Computed refinement of an antibody Fv against an actinomycete anti-anti-sigma factor

The target is an anti-anti-sigma factor from Actinomycetes, possibly one domain of a longer protein. Structures and binding effects alike are predicted here, not measured, and may be wrong.

Target sequence: MASVSEPPSTPFEVHRDRVDPHTVHLVGELDLATRDLLAAALSEAARPGHDLVVDCSQLDFIDASGISVLVHAAGMLGEGRLRLTSLRPGPAELIDLLDLPATVPNLCRDGSTR

Starting antibody Fv, heavy chain variable domain (HC) and light chain variable domain (LC), each numbered sequentially from its first residue: VH: QVQLQQSDAELVKPGASVKISCKASGYTFADHSIHWAKQKPEQGLEWIGYISLKYDSIKYNEKFKGKATLTADKSSSTAYMQLNSLTSEDSAVYFCKRNLKDHWGQGTTLTVSS VL: DIQMTQSPASLSVSVGETVTITCRASENVEFFLAWYQQKQGKSPQLLVYAASTLADGVPSRFSGSGSGTQYSLKINSLQSEDFGSYYCQHGYRLPFTFGGGTRLEIK

Backbone model:
């Protein structure tokens, strides 16, 4: 009788862009259980004075605990900006609900068509 | 300037329904959400729920599911809250507000009296 | 649901004094915390959001602070127009609950 192997991987992944070292790609669900993966990746990709692009096209879910990681990362950039791109309706609604762009001046969103 | 004008005070009998309106002006209604809150004398504020016009979504505090129904008419820039099966516990001042923490309406007093 | 515990429930103070009102959350709400002022017979008005950011037009004698589960609203050099009730509210997750309120009475 075969034993069950390790469970599947986490429901959240962060990928560094192949070309731009200041771009990361989010996949899956970002919450309290998974946010440390993002925190580590953003700490590696962030550089003071440089923009940090966070591609959200495959981000299915985010809560306020995940938002806090993005806010912290924006704080590491100094003059740079943290840019959220390609947000899906659910995560976009949370960003708007929290009034995040007004609360964190260097955190911004790209338009969906760019 | 941003204004939320609520309908007049209501005096109704137990078991009835009431529909409170919240007419918005001074901003693009379809780009925001309308939240509702209840305030009883000597009790604090309770968050009822919101309707997002931008994302066409409605969320309720579980305590108010079945009691409150949130709707909106984008063409008249008006949000509505219907309260059903009224009891004396529903006697309160009800507020609408733009977004979670933005502008408040003037309040609508509901008195449920036999 | 996240419970918000406000203290004190009421307070009588003189004009010119400094007041601190506290709000404790049953769970970490990060910095997603707002403060409102409600004068008698009026709608609540936003004072502070994101724990420490003053809303437009709010006098600088108001300040907010805190993180995690502990938050405070401080009013320096209290003015006669500051009487009324004060509420905190978290914006961390549904439902967005309020604190029980603090009634501030001016002697």
């Amino acid at each position: 009788m075969a034993s069950v192997s390790e469970p599947p991987s986490t429901p959240f992944e962060v990928h560094r862009d192949r070309v731009d070292p200041h771009t990361v790609h989010l996949v899956g669900e970002l919450d309290l259980a998974t946010r440390d993966l993002l925190a580590a990746a953003l700490s590696e990709a962030a550089r003071p004075g440089h923009d940090l692009v966070v591609d959200c096209s495959q981000l299915d879910f985010i809560d306020a605990s995940g938002i806090s990681v993005l806010v912290h990362a924006a704080g590491m950039l100094g003059e740079g900006r943290l840019r959220l791109t390609s947000l899906r309706p659910g995560p976009a609604e949370l960003i708007d609900l929290l009034d995040l762009p007004a609360t964190v001046p260097n955190l911004c969103r790209d338009g969906s068509t760019r | 300037q941003v204004q939320l004008q609520q309908s007049d005070a209501e005096l109704v009998k137990p078991g009835a329904s009431v529909k409170i309106s919240c007419k918005a002006s001074g901003y693009t209604f379809a780009d925001h959400s309308i939240h509702w809150a209840k305030q009883k004398p000597e009790q604090g504020l309770e968050w009822i729920g919101y309707i997002s016009l931008k994302y066409d979504s409605i969320k309720y505090n579980e305590k108010f599911k079945g009691k409150a129904t949130l709707t909106a008419d984008k063409s008249s820039s008006t949000a509505y809250m219907q309260l059903n099966s009224l009891t004396s516990e529903d006697s309160a001042v009800y507020f609408c507000k733009r977004n979670l923490k933005d502008h408040w309406g003037q309040g609508t007093t509901l008195t449920v009296s036999s | 649901d996240i419970q918000m515990t406000q203290s004190p429930a009421s307070l009588s103070v003189s004009v010119g004094e400094t007041v601190t009102i506290t709000c404790r959350a049953s769970e970490n709400v990060e910095f997603f915390l707002a403060w409102y002022q409600q004068k008698q017979g009026k709608s609540p008005q936003l004072l502070v959001y994101a724990a420490s950011t003053l809303a437009d037009g709010v006098p600088s004698r108001f300040s907010g602070s805190g993180s995690g589960t502990q938050y405070s609203l401080k009013i320096n050099s209290l003015q006669s127009e500051d009487f009324g009730s004060y509420y905190c509210q978290h914006g961390y997750r549904l439902p967005f609950t309020f604190g029980g309120g603090t009634r501030l009475e001016i002697k």

1. The first step makes the replacement HC p.Lys101Gly in CDR-H3, and computed binding goes down by a large margin against the parent, the running best design, which here is the starting antibody. In the parent, the Lys101 side chain hydrogen-bonds to the backbone of target Leu98. Glycine has no side chain with which to make that bond, and the model gives no dependable placement for it at this site. The loss of the bond is a likely reason for the fall. The parent is retained.

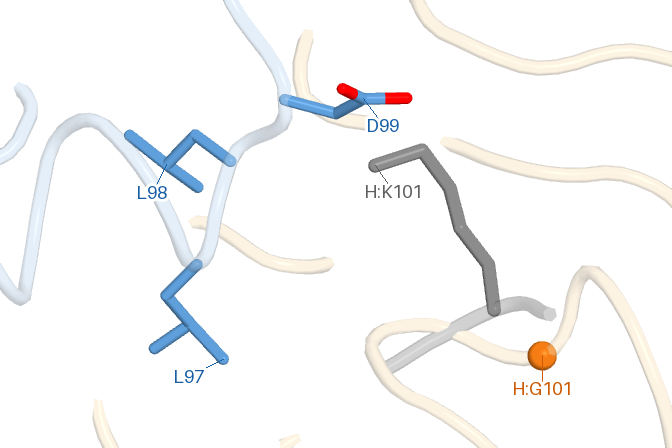
Close-up of HC p.Lys101Gly near target Leu97, Leu98 and Asp99, with the old side chain in gray, the new residue in orange and the target in blue. Here and below, any dashes link polar atoms that lie close in one sampled model; some don't hold up in repeat predictions, and the text doesn't count them.

2. Two replacements in CDR-L3 are made together, LC p.Tyr92His/p.Phe96His, and the pair ranks worse than the parent. Tyr92 lies against target Ala64 and Ser65, whereas His92 keeps only the contact with Ala64. At position 96, both the phenylalanine and the histidine rest on target Leu97. Histidine is smaller than tyrosine and more polar than phenylalanine, so weaker packing may explain the result, but the step cannot divide the cost between the two positions. The parent is unchanged.

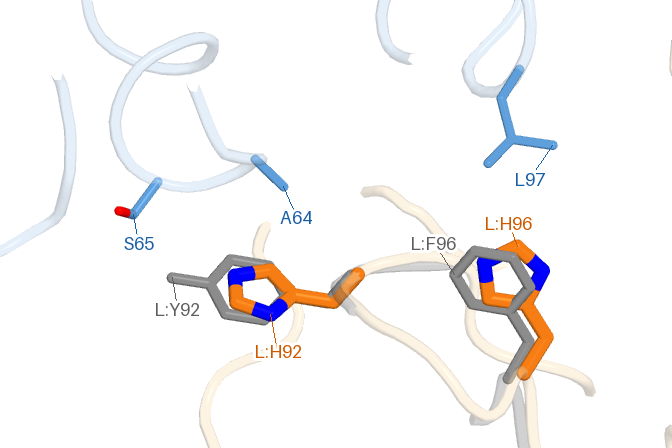
Close-up of LC p.Tyr92His/p.Phe96His, with target Ala64, Ser65 and Leu97.

3. With HC p.His32Lys, in CDR-H1, computed binding goes up, and the variant becomes the new parent. His32 has no lasting contact with the target in the model, and Lys32 makes only a faint one, with target Asp99. The positive charge of lysine near this acidic residue may help. The other changes do not favor the replacement: HC Asp102 now sits close to Asp99, which carries the same charge, and LC Glu30 no longer packs against target Ser68. The contacts therefore explain the gain only in part.

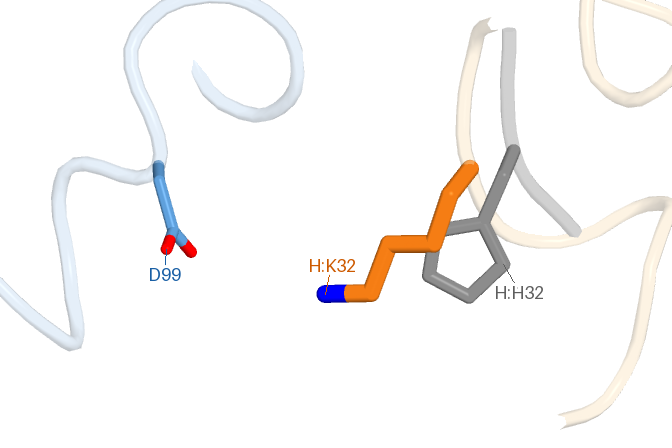
Close-up of HC p.His32Lys beside target Asp99.

4. This step joins a CDR-H3 replacement to one in CDR-L1, HC p.Lys101Ser/LC p.Glu30Asp. It ranks far worse than the parent. In the current parent, HC Lys101 hydrogen-bonds to the backbone of target Leu98, forms a salt bridge with target Asp99 and hydrogen-bonds to target Thr103; Ser101 has no stable contact with the target at all. LC Asp30 keeps the salt bridge to target Arg35 and the hydrogen bond to target Ser68 that Glu30 makes, and also packs on Ser68. Nearby, target Thr103 loses its packing with LC Tyr49 and gains packing with LC Ala50. The short, uncharged serine is the more visible loss, though the pair alone does not prove it responsible. The parent stays.

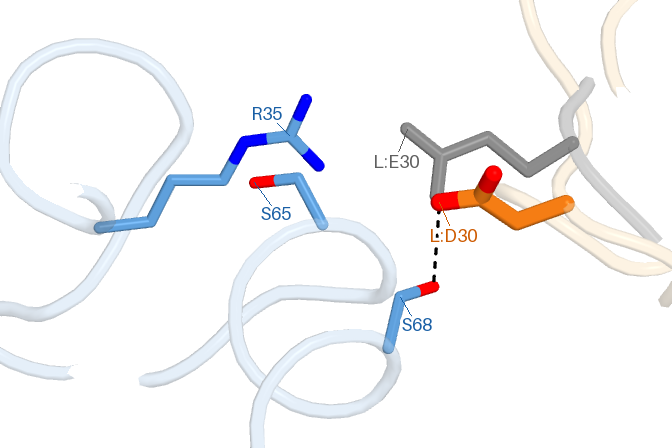
Close-up of LC p.Glu30Asp, one of the two replacements in this step, with target Arg35, Ser65 and Ser68.

5. At the same CDR-L1 position, LC p.Glu30Arg sends computed binding down steeply. Glu30 pairs with target Arg35 through a salt bridge and hydrogen-bonds to target Ser68. Arginine reverses the charge, which would set two positive groups near each other, and this probably contributes to the fall. The model does not settle on a reliable position for Arg30, so its actual contacts remain unknown. The parent is kept.

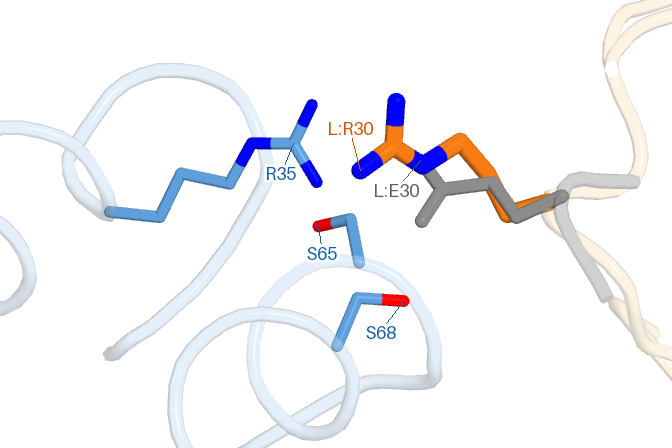
Close-up of LC p.Glu30Arg, the variant laid onto the earlier design's pose, with target Arg35, Ser65 and Ser68.

6. HC p.Asn99Thr, in CDR-H3, leaves computed binding about where it was. Asn99 only grazes target Asp96 and Asp99, and Thr99 has no lasting contact with the target. Exchanging one small polar side chain for another where so little is touched would be expected to matter little. The replacement is not carried forward.

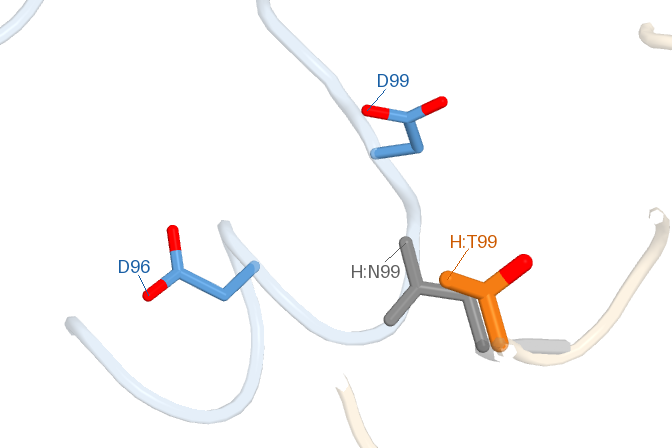
Close-up of HC p.Asn99Thr, with target Asp96 and Asp99.

7. LC p.Glu30Asp is now made alone, on the same parent as in step 4, and it ranks worse, though the drop is smaller than that of the earlier pair. Asp30 keeps the hydrogen bond to target Ser68 but loses the salt bridge to target Arg35, and LC Tyr92 no longer packs on target Ser65. Aspartate has the same charge as glutamate on a shorter side chain, which may hold the salt bridge less dependably; the model of step 4 did retain it. Comparing the two steps suggests that HC p.Lys101Ser adds a cost of its own. The parent is unchanged.

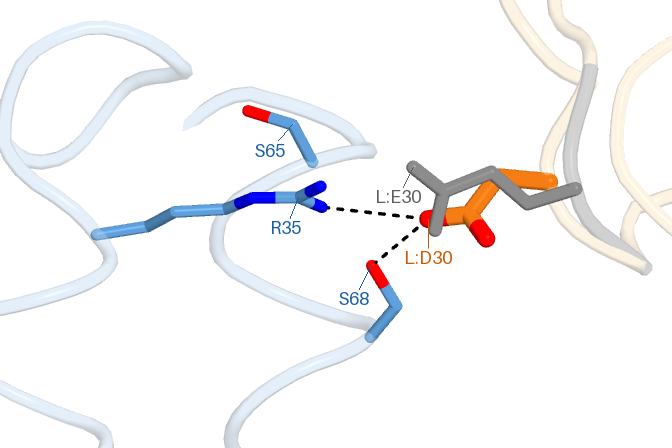
Close-up of LC p.Glu30Asp made alone, with target Arg35, Ser65 and Ser68.

8. One replacement in CDR-H2 and one in CDR-L1 are combined as HC p.Tyr55Asp/LC p.Phe32Leu, and computed binding drops heavily. HC Tyr55 packs on target Pro89, Ala92, Glu93 and Asp96, and hydrogen-bonds to both the backbone of Ala92 and Asp96. LC Phe32 packs on target Ala64, Ile67 and Leu98. Neither new residue is placed with any certainty. An aspartate facing Glu93 and Asp96 would bring like charges together, a plausible source of trouble, but the share of each replacement is unresolved. The design goes no further.

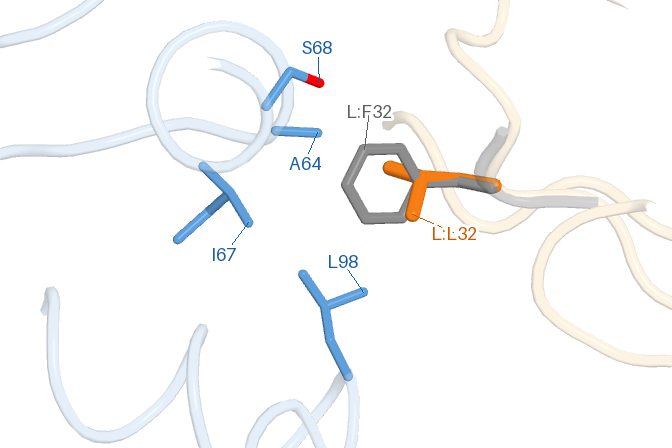
Close-up of LC p.Phe32Leu, one of the two replacements in this step, laid onto the earlier design's pose, with target Ala64, Ile67, Ser68 and Leu98.

9. HC p.Tyr55Met tests the CDR-H2 position by itself and ranks far worse than the parent. The tyrosine combines broad packing over target Pro89, Ala92, Glu93 and Asp96 with hydrogen bonds to the Ala92 backbone and to Asp96. Methionine is also sizeable and can pack, but it has neither an aromatic ring nor a hydroxyl group, and the loss of that combination may underlie the fall. No trustworthy position for Met55 emerges from the model. The tyrosine remains in the parent.

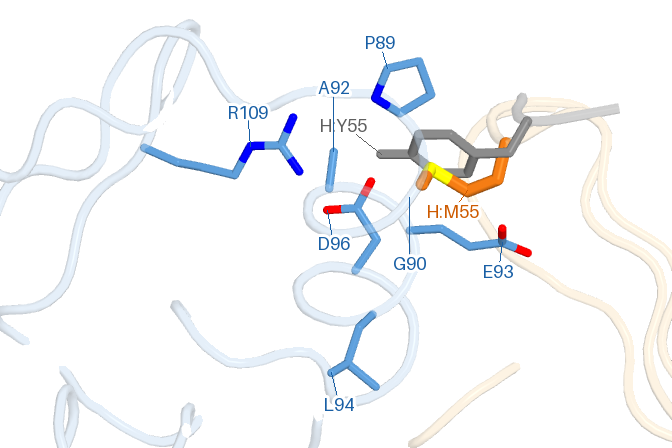
Close-up of HC p.Tyr55Met, the variant laid onto the earlier design's pose, with target Pro89, Gly90, Ala92, Glu93, Leu94, Asp96 and Arg109.

10. In CDR-L3, the replacement LC p.Phe96Trp ranks better than the parent and is carried forward. The listed contact is the same before and after: Phe96 packs on target Leu97, and so does Trp96. Tryptophan is the larger aromatic residue and may cover this hydrophobic leucine more fully, although the contacts themselves do not show such a difference.

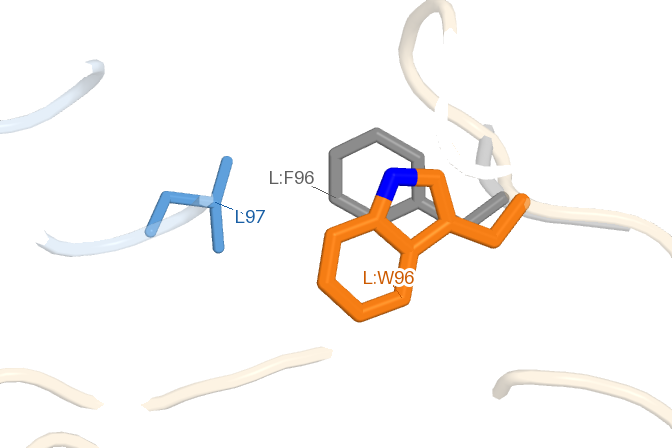
Close-up of LC p.Phe96Trp against target Leu97.

11. HC p.Tyr55Met is tried again, this time on the parent that contains LC Trp96, and computed binding again goes down by a wide margin. Tyr55 now packs on target Ala92, Glu93 and Asp96 and keeps its hydrogen bonds to the Ala92 backbone and to Asp96. Once more the methionine cannot be placed with confidence. The larger LC side chain does not make up for the missing tyrosine, whose mixed aromatic and polar character methionine lacks. The parent stands.

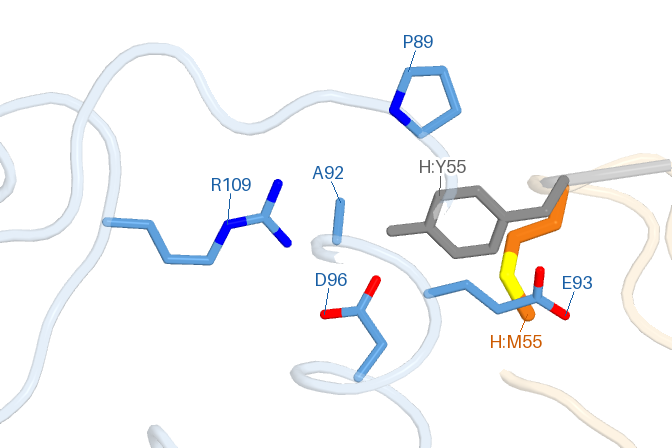
Close-up of HC p.Tyr55Met in the later parent, the variant laid onto the earlier design's pose, with target Pro89, Ala92, Glu93, Asp96 and Arg109.

12. A small change in CDR-H2, HC p.Ser57Gly, ranks far worse than the parent. Ser57 hydrogen-bonds to target Glu93. Glycine has no hydroxyl group to replace that of serine, and its placement in the model is uncertain. Losing the polar contact is the simplest explanation, though so large a drop from one hydrogen bond may involve more than the contacts reveal. Serine is kept.

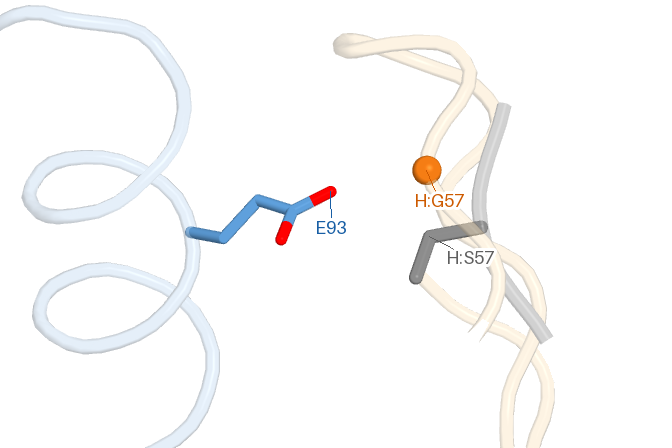
Close-up of HC p.Ser57Gly, with target Glu93.

13. Replacements in CDR-H3 and CDR-L1 are paired as HC p.Leu100Ile/LC p.Phe32Ser, and the outcome is a large fall in computed binding. HC Leu100 makes only slight contact with target Asp99 and Thr103, and Ile100 has no settled contact. LC Phe32 packs on target Ala64, Ile67 and Leu98, while Ser32 touches nothing consistently. The whole binder also shifts on the target, and LC Glu30 loses its salt bridge to target Arg35, as LC Tyr92 loses its packing on target Ser65. A small polar serine cannot fill the place of an aromatic ring, which probably matters here, but the two replacements are not separated. The parent is retained.

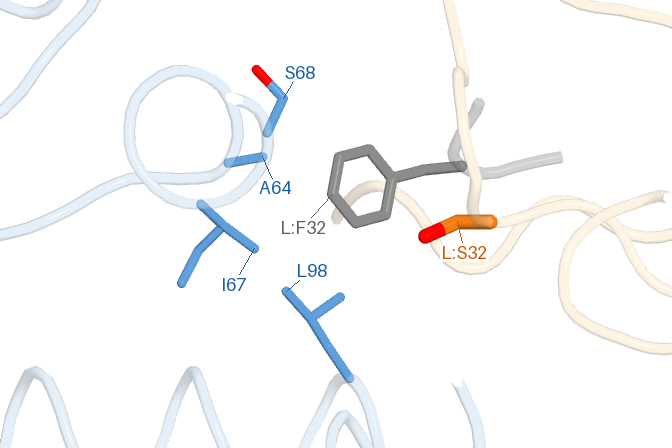
Close-up of LC p.Phe32Ser, one of the two replacements in this step, with target Ala64, Ile67, Ser68 and Leu98.

14. LC p.Glu30His returns to CDR-L1 and ranks far worse. Glu30's salt bridge to target Arg35 and hydrogen bond to target Ser68 both disappear, leaving His30 to pack on Ser68 alone. LC Phe31 loses its own packing on Ser68, while HC Tyr55 gains a contact with target Pro89. Without the negative charge, histidine cannot reproduce the pairing with Arg35, and that is a reasonable inference for the drop. Glutamate stays in the parent.

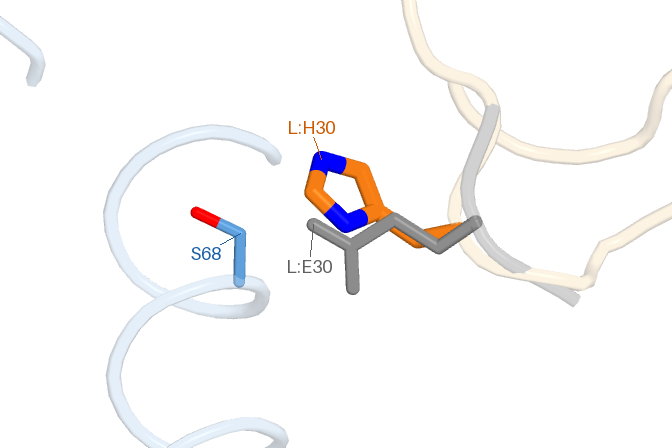
Close-up of LC p.Glu30His, the old binder laid onto the new pose, with target Ser68.

15. Two neighbors in CDR-H2 change together in HC p.Lys54Arg/p.Tyr55Ile, and computed binding goes down sharply. Lys54 forms a salt bridge with target Asp96 while lying close to target Arg109, a residue of like charge. Tyr55 packs on target Ala92, Glu93 and Asp96 and hydrogen-bonds to the Ala92 backbone and to Asp96. Neither Arg54 nor Ile55 finds a dependable position. Isoleucine lacks both the ring and the hydroxyl of tyrosine, a likely part of the loss; what the arginine contributes cannot be told from this pair. The parent does not change.

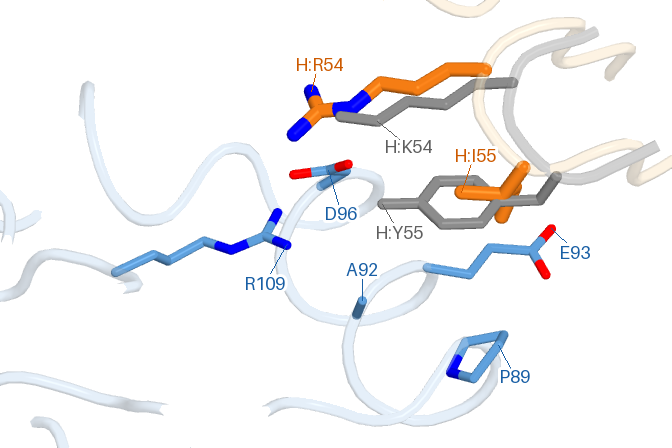
Close-up of HC p.Lys54Arg/p.Tyr55Ile, the variant laid onto the earlier design's pose, with target Pro89, Ala92, Glu93, Asp96 and Arg109.

16. HC p.Tyr55Lys places a positive charge near target Glu93 and Asp96, and it too ranks far worse than the parent. The tyrosine's packing on Ala92, Glu93 and Asp96 and its hydrogen bonds to the Ala92 backbone and to Asp96 have no clear successor, since Lys55 is not confidently placed. Opposite charge alone seems unable to stand in for an aromatic side chain that also bonds through its hydroxyl. Tyr55 is retained.

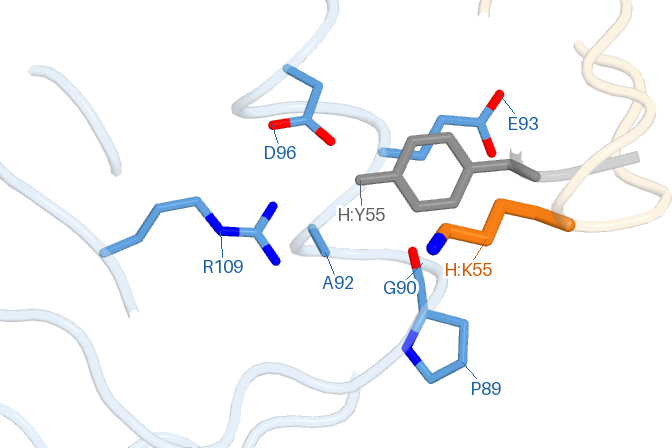
Close-up of HC p.Tyr55Lys, with target Pro89, Gly90, Ala92, Glu93, Asp96 and Arg109.

17. The CDR-H3 replacement of step 6 comes back with a partner in CDR-L3, HC p.Asn99Thr/LC p.Gly91Leu. The pair ranks better than the parent and takes its place. Asn99 packs on target Asp99; Thr99 does the same and adds a hydrogen bond to it. Leu91, like Gly91, makes only marginal contact with target Leu98. Elsewhere, packing is gained between HC Tyr55 and target Pro89, LC Phe31 and target His72, and LC Phe32 and target Ser68. The threonine made no clear difference alone in an earlier parent, so the leucine, or the two together, may matter here, but no variant isolates the cause.

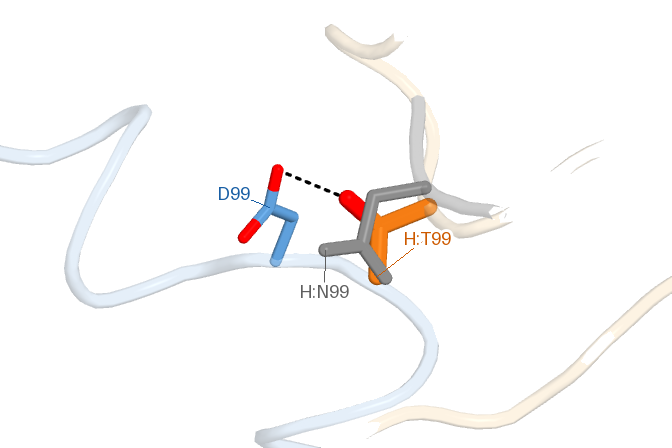
Close-up of HC p.Asn99Thr, one of the two replacements in this step, with target Asp99.

18. The last step, LC p.Glu30Phe in CDR-L1, gives computed binding about level with the parent. Glu30 loses its salt bridge to target Arg35 and its hydrogen bond to target Ser68, while Phe30 packs on target Leu32, Arg35 and Ser65. The adjacent LC Phe31 gives up its packing on target Ser68, Val71 and His72. New aromatic packing may roughly offset what is lost. The replacement is not adopted.

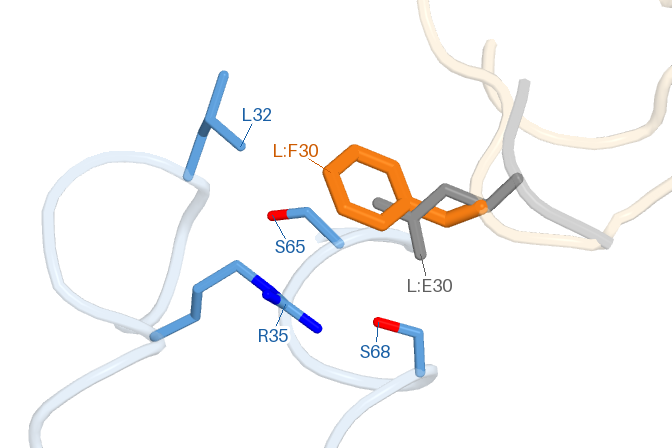
Close-up of LC p.Glu30Phe, with target Leu32, Arg35, Ser65 and Ser68.

The best design overall is therefore the one from step 17, which carries HC p.His32Lys/p.Asn99Thr and LC p.Gly91Leu/p.Phe96Trp and ranks far better than the starting antibody in the predictions.

Final design, HC and LC: VH: QVQLQQSDAELVKPGASVKISCKASGYTFADKSIHWAKQKPEQGLEWIGYISLKYDSIKYNEKFKGKATLTADKSSSTAYMQLNSLTSEDSAVYFCKRTLKDHWGQGTTLTVSS VL: DIQMTQSPASLSVSVGETVTITCRASENVEFFLAWYQQKQGKSPQLLVYAASTLADGVPSRFSGSGSGTQYSLKINSLQSEDFGSYYCQHLYRLPWTFGGGTRLEIK

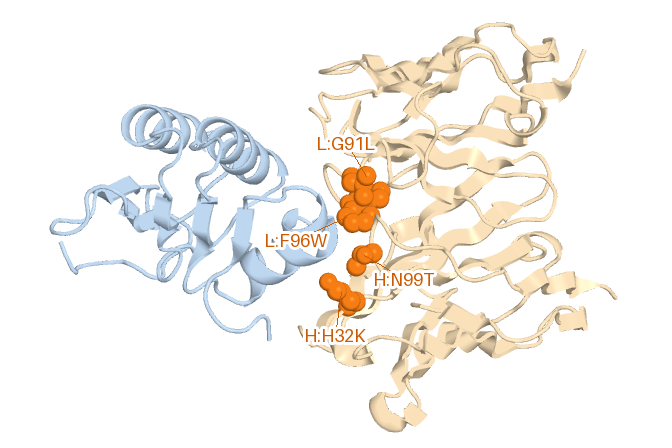
The whole final complex, with the target in pale blue, the binder in pale orange and the side chains that differ from the start as orange spheres.

What the predictions favor for this target begins with HC position 55, which calls for tyrosine: an aromatic ring to pack on target Pro89, Ala92, Glu93 and Asp96, and a polar group to hydrogen-bond there. Methionine and lysine each fall far behind when tried alone, and aspartate and isoleucine do so in pairs. Next to it, HC Ser57 should keep a side chain able to hydrogen-bond to target Glu93, since glycine costs a great deal. HC Lys54 pairs with target Asp96, but arginine has been tried there only alongside the loss of Tyr55, so its own effect is open.

In CDR-H3, HC position 101 favors a long, positively charged side chain that can hydrogen-bond; glycine is far worse alone, and serine appears costly beyond the effect of its partner. The acidic target residue Asp99 seems to accept lysine at HC 32, and threonine at HC 99 is tolerated, though its benefit is unproven.

On the light chain, position 30 faces target Arg35 and suits glutamate. Aspartate is worse, and arginine and histidine are far worse, so a positive or shortened side chain is best avoided there. Phenylalanine holds level, which suggests that the salt bridge can be traded for packing. Position 96 prefers a large aromatic residue against target Leu97, with tryptophan ahead of phenylalanine. Phe32, in a largely hydrophobic pocket of target Ala64, Ile67 and Leu98, is probably best left aromatic, and Tyr92 best left as tyrosine, but their replacements were tested only in combination, so both lessons remain tentative. The same holds for leucine at position 91, which is favored only together with HC Thr99.